# Nanobody replacements at a TrfA interface

The nanobody covers a surface of Piscirickettsia TrfA formed by helices, short strands and loops, where aromatic and aliphatic side chains lie among polar ones. All structures and binding effects here come from modelling, and none is an experimental finding.

Target: MPVSQPVWAIQTSTFRVQSSLYSIKNKANQRRIYNQEQIPSIGPYHIILTGEELLQYDLAVLYSIIHKGQQTNPTANKINISIAEILQALQSSDGSSQRKAIHRSIERNAQMQIYLQSAHKNYQFNQIEFFDFNKITKNYSITLAKEHFELEKAHPCQINLFTRNALAQGLTSWLYGFIISSTEQALQLSMDQLRILCGAEIKNHYAFKGCVARSIEILQKINLIEANWAINQQNILQLTRKQPTNSLQNMPSRLINLT

Starting nanobody: QVQLQESGGGLVQAGGSLRLSCAASAATLSSYAVGWYRQAPGKERAAAAAANGLGGSYAADSVKGRFTISRDNAKNTVYLQMNSLKPEDTAVYYCAAELTATGAETYWGQGTQVTVSS

Predicted complex (target, then binder):
């Protein structure tokens, strides 16, 4: 019996993964506070933020919530999800510190005001408009911004959440999202472009280049990219996305329940 | 391309155990996420347990603590150890393999029946 879509796929918009909206910063205790500050991005939008800096972990939390919504009611922006379900999606152990980290991540996603500016249309929204946590049932009721639906249609990408959440949440997860969301099969990006786009604070070119190479090796091992990638003498990362061997092999459309 | 063969299904009493096997040919499973899916009578096929090549794992709430997925790369085989079986675990169990990076190129086995009697 064929299945219409991958169980762990999420549909999302490129602005979240082709920018430093969710940066790779590893020092969580040094999060910036943005005040109407434009961040690095590619694509059709200038992105202007007001709120506490979001990191790759915060994207993993948001995507876990989006995945639950798409599995249960893909046309609604209201999602019910327990804190235990989020822990499972994150591949996380369960303790008071992990539960607190999830709650604070939901708060940060709800408090970050995002302004997307383009030639044709501007958007102003928070990723999470409202949320409520029931302390007895340990369930969240979460309302996502309705802008999610329009933005997903305008600049779509598909993320495999089971894979993304198994990666280290930093440069590797950022590169995964950037590469898998690209419409180009062959990519060329300078180390300076990557450092800026991913929000890296490392200024040493050799240190950052080494981090990129290690992350790309992991992504090569899972067959995201072809083995002939390189960082050339001009410090340009050159890679080719690996094509599936049977691009016409598809399952009929069908919702798969994860519970 | 990848060919999957399940084995180990059958009839078992409630509280019993079974081990399902999924042997792969024509490709190595190192680049694949492998999952066990089940379809109970009158229900849609749902993921029961899965593991990917990055050490990620999944188990549905209904099977947590009872089902364990494992790999033997030398034998190119994935196992599902099913303990403390309940009548509601009665289903056809399918092994599926998909590329870890993308979820593309999904390959399915033919399925094996597991029946848990009360």

Numbering is sequential along each chain, with no antibody scheme. Each trial modifies the reference, the best design so far, and is compared with it. Residues belong to the nanobody unless assigned to the target.

## Glutamate 105 to aspartate

This CDR3 replacement is predicted to be harmless but brings no gain, so the reference stays. The shorter Asp105 keeps a hydrogen bond to target Thr245, while losing the bond to its backbone and the packing on target Pro244 and Thr245. Those contacts appear dispensable.

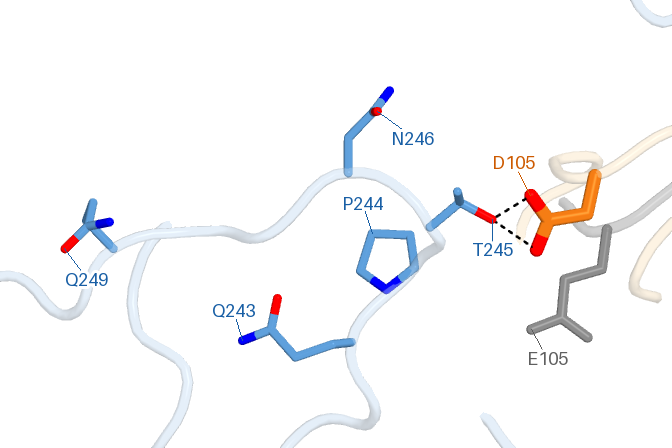
Glutamate 105 to aspartate near target Pro244 and Thr245, with old side chains gray, new ones orange and target residues blue. Dashes in these pictures mark polar contacts in a single prediction; the description keeps to bonds found in a majority of the models.

## Asparagine 52 to serine, glycine 56 to lysine

With these CDR2 replacements, the modelled interface deteriorates sharply. Ser52 still packs on target Phe162 but lacks asparagine's hydrogen bond to its backbone, while Lys56 reaches target Ala166. The pose shifts, and Tyr58 leaves target Trp8. Neither replacement can be blamed individually, and both are dropped.

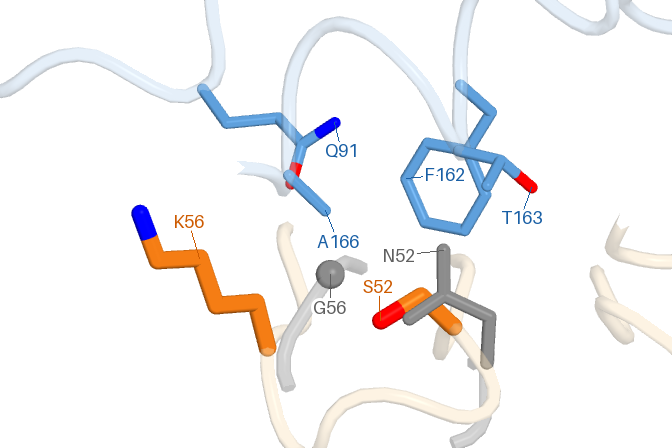
Asparagine 52 to serine and glycine 56 to lysine, with target Gln91, Phe162 and Ala166.

## Alanine 33 to asparagine, glutamate 98 to aspartate

The resulting design is expected to be a stronger binder and becomes the reference. In CDR1, Asn33 retains alanine's packing on target Phe162, and its amide adds a hydrogen bond to target Thr163. Asp98 in CDR3, like glutamate, only grazes the target. The pose shifts, exchanging several contacts and bonding the Leu99 backbone to target Asn160. The pair shares the credit.

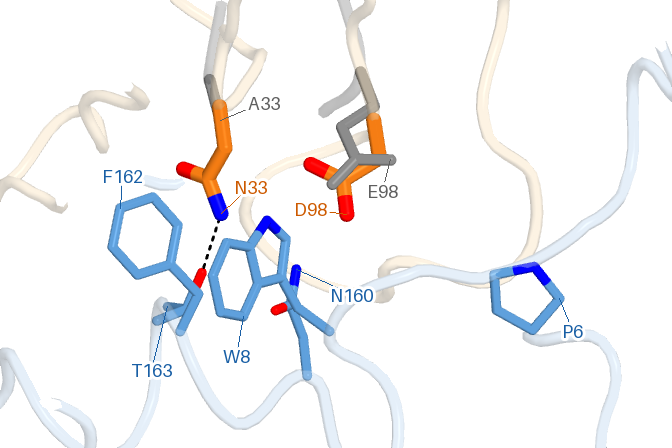
Alanine 33 to asparagine and glutamate 98 to aspartate, with target Trp8, Asn160, Phe162 and Thr163.

## Asparagine 52 to serine, threonine 106 to valine

This combination is predicted to weaken binding and is discarded. Ser52 gives up hydrogen bonds to target Gln91 and the target Phe162 backbone. In CDR3, Val106 packs on target Pro6, which threonine only brushed, but has no hydroxyl. These contacts do not reveal which change is costly.

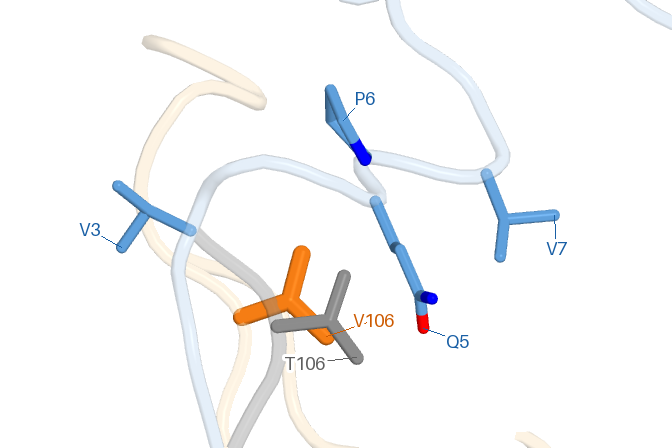
Threonine 106 to valine beside target Gln5, Pro6 and Val7.

## Aspartate 98 to proline, threonine 100 to alanine

These CDR3 replacements are predicted to be very harmful, leaving no reliable pose, and are rejected. In the reference, Thr100 packs on target Thr163 and Ile222, and its backbone bonds to target Asn160 and Thr163. Alanine may weaken that packing, or proline may distort the loop.

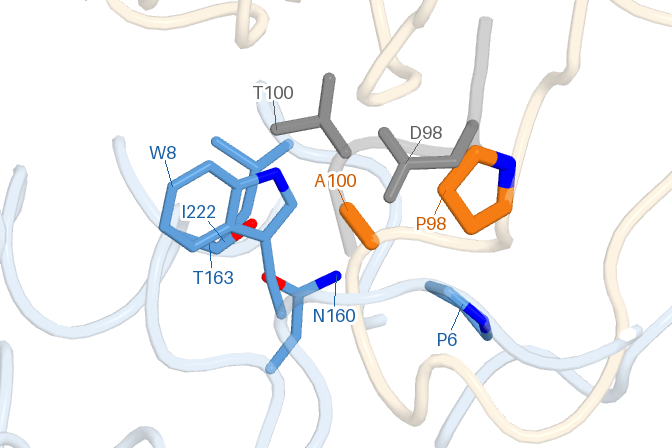
Aspartate 98 to proline and threonine 100 to alanine, with target Trp8, Asn160, Thr163 and Ile222.

## Aspartate 98 to tyrosine

The modelled interaction gets much weaker, and Asp98 stays. No dependable pose emerges, although aspartate makes only glancing contact with target Trp8 and Asn160. A bulky ring may not fit between them.

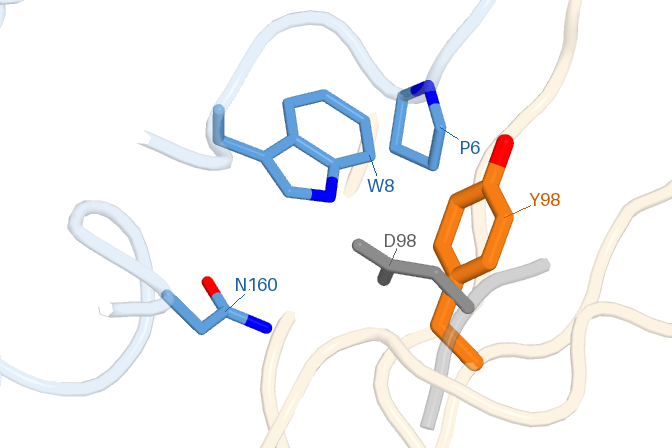
Aspartate 98 to tyrosine near target Trp8 and Asn160.

## Alanine 101 to aspartate

This CDR3 variant is expected to be a weaker binder and is set aside. Ala101 packs on target Leu224 and bonds through its backbone to target Tyr176. Aspartate instead hydrogen-bonds to target Asn160, Thr163 and Tyr176, but the pose shifts, and Leu99 and Thr100 lose their backbone bonds to target Asn160. The new polar contacts apparently fail to repay that disruption.

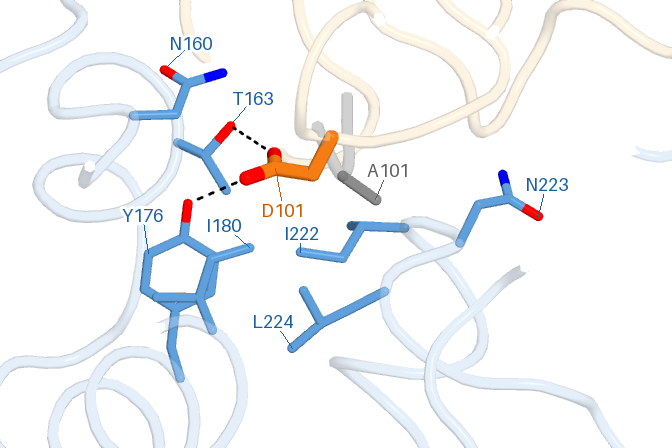
Alanine 101 to aspartate among target Asn160, Thr163, Tyr176 and Leu224.

## Asparagine 52 to serine

Alone, this replacement is predicted to be helpful, and it enters the reference. Serine again loses asparagine's hydrogen bonds while packing on target Phe162. However, Asn33 and Asp98 now pack on target Trp8, and Asp98 bonds to target Asn160, so the smaller residue may let its neighbors settle. The result also implicates Val106 in the earlier paired loss.

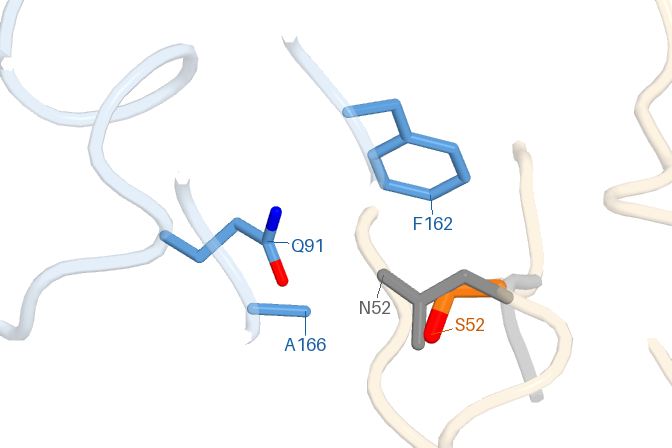
Asparagine 52 to serine beside target Gln91 and Phe162.

## Serine 31 to asparagine, aspartate 98 to glutamine

Together these are predicted to weaken binding greatly, and neither is kept. Asn31 in CDR1 loses serine's hydrogen bond to target Asn223. Gln98 still bonds to target Asn160, but the pose shifts, and neither it nor Asn33 packs on target Trp8. Either longer side chain could be responsible.

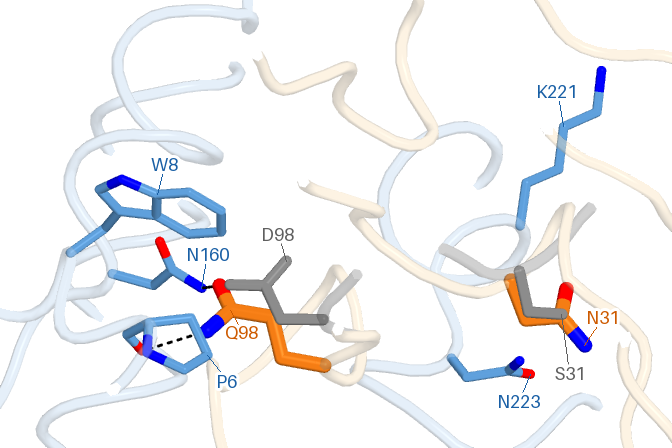
Serine 31 to asparagine and aspartate 98 to glutamine, with target Trp8, Asn160 and Asn223.

## Asparagine 33 to alanine

The modelled interface deteriorates severely, with no trustworthy pose, so Asn33 remains. The reversion removes an amide that bonds to target Thr163 and packs on target Trp8 and Phe162. Because the starting design accommodates alanine, this dependence probably reflects the replacements made since.

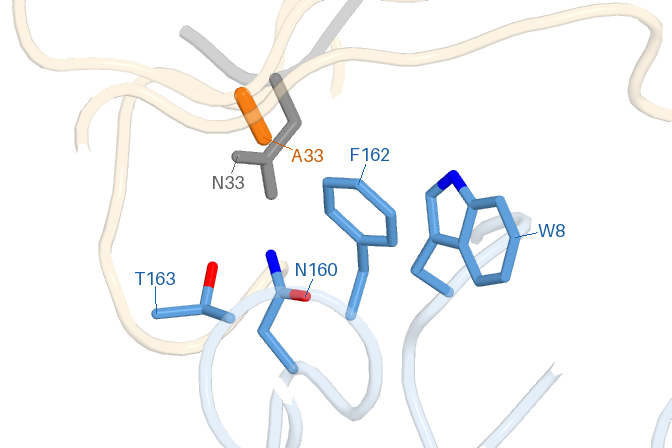
Asparagine 33 to alanine, with target Trp8, Phe162 and Thr163.

## Serine 31 to proline

Proline is predicted to be harmful here and is not adopted. It cannot reproduce serine's hydrogen bond to target Asn223, and both Asn33 and Asp98 lose their packing on target Trp8. Its rigid ring may also reshape CDR1.

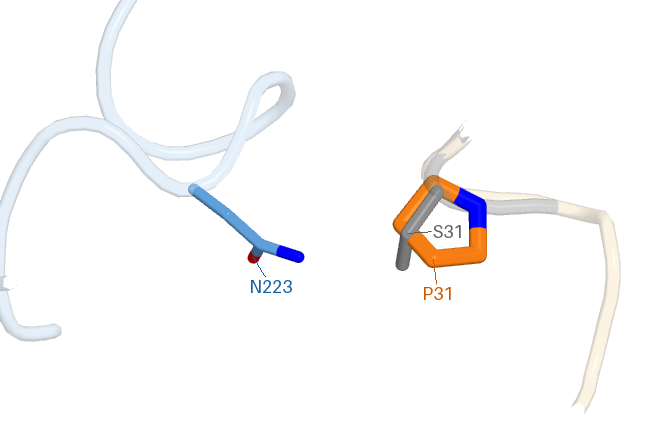
Serine 31 to proline next to target Asn223.

## Glycine 56 to lysine, glycine 103 to alanine

The modelled interaction gets stronger, and both replacements join the reference. Lys56 packs on target Ala166, which glycine did not. Ala103 in CDR3 keeps the backbone bond to target Gln158 and adds packing on target Ala9, Gln158 and Asn160. Asn33 and the Thr102 backbone gain bonds to target Asn160 as Thr100 loses one. Both side chains plausibly fill unused space, but their contributions cannot be separated, and Lys56 also featured in an unfavorable pair earlier.

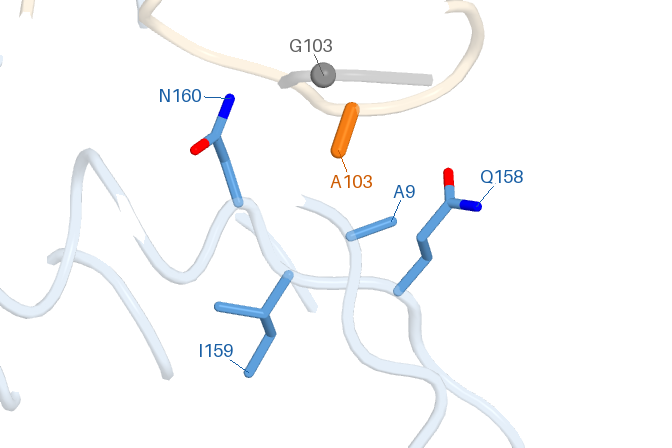
Glycine 103 to alanine against target Ala9, Gln158 and Asn160.

## Serine 57 to threonine, threonine 100 to alanine

This design is expected to be a far weaker binder and is dropped. Ser57 in CDR2 skims target Gln91, whereas threonine makes no stable contact. Ala100 keeps its backbone bond to target Thr163 and its packing on target Ile222, but no longer packs on that threonine. Asn33 and Asp98 also disengage from target Trp8. Either replacement may be the cause.

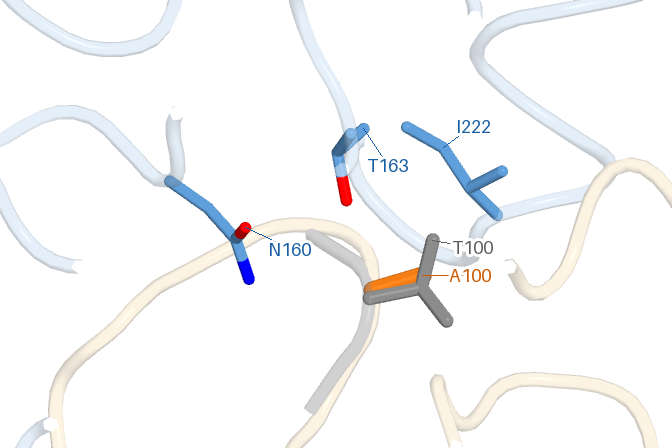
Threonine 100 to alanine near target Thr163 and Ile222.

## Serine 31 to leucine, serine 57 to threonine

The modelled interface deteriorates markedly, leaving the reference unchanged. Leu31 trades the hydrogen bond to target Asn223 for packing, probably a poor match for an amide. Thr57 again has no stable contact and could contribute, though contacts do not show how.

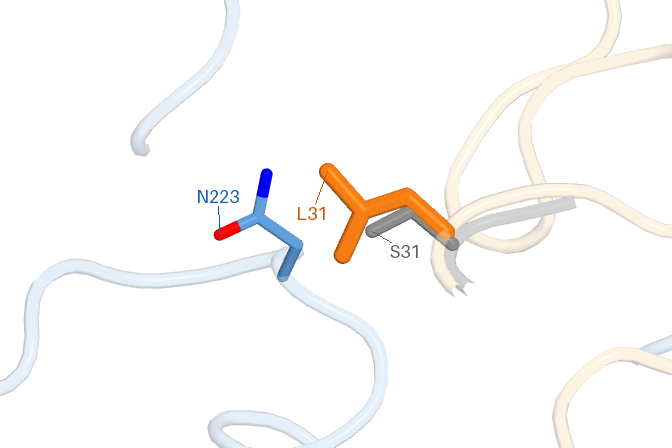
Serine 31 to leucine beside target Asn223.

## What the target wants from a binder

The best design carries Asn33, Ser52, Lys56, Asp98 and Ala103. It has a confidently modelled interface and is expected to be a much stronger binder than the start.

Final nanobody: QVQLQESGGGLVQAGGSLRLSCAASAATLSSYNVGWYRQAPGKERAAAAAASGLGKSYAADSVKGRFTISRDNAKNTVYLQMNSLKPEDTAVYYCAADLTATAAETYWGQGTQVTVSS

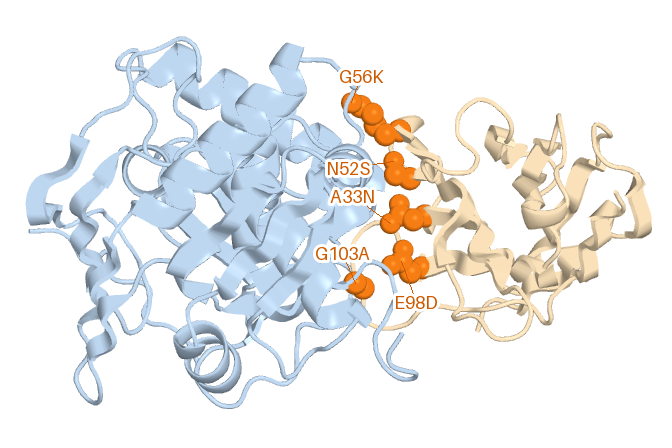
The final complex, with the target pale blue, the nanobody pale orange and the replaced side chains as orange spheres.

The predictions favor compact polar side chains around target Trp8, Asn160, Phe162 and Thr163: asparagine at 33, aspartate at 98 and, alongside those two, serine at 52. Serine suits 31, where it bonds to target Asn223.

CDR3 supplies backbone bonds to target Gln158, Asn160, Thr163 and Tyr176, with threonine at 100 and small alanines at 101 and 103 providing packing. Lys56, favored together with Ala103, covers target Ala166. Leu54 on target Leu167 and Ile222, and Tyr58 on target Trp8 and Phe162, add further contact but remain untested. Position 105 accepts either acidic residue.

The predictions disfavor tyrosine at 98, aspartate at 101, proline at 31, alanine at 33 in the evolved interface, and valine at 106 alongside Ser52. Thr57, Ala100, Pro98, Gln98, Asn31 and Leu31 appear only in unfavorable pairs, so they warrant caution without being individually implicated.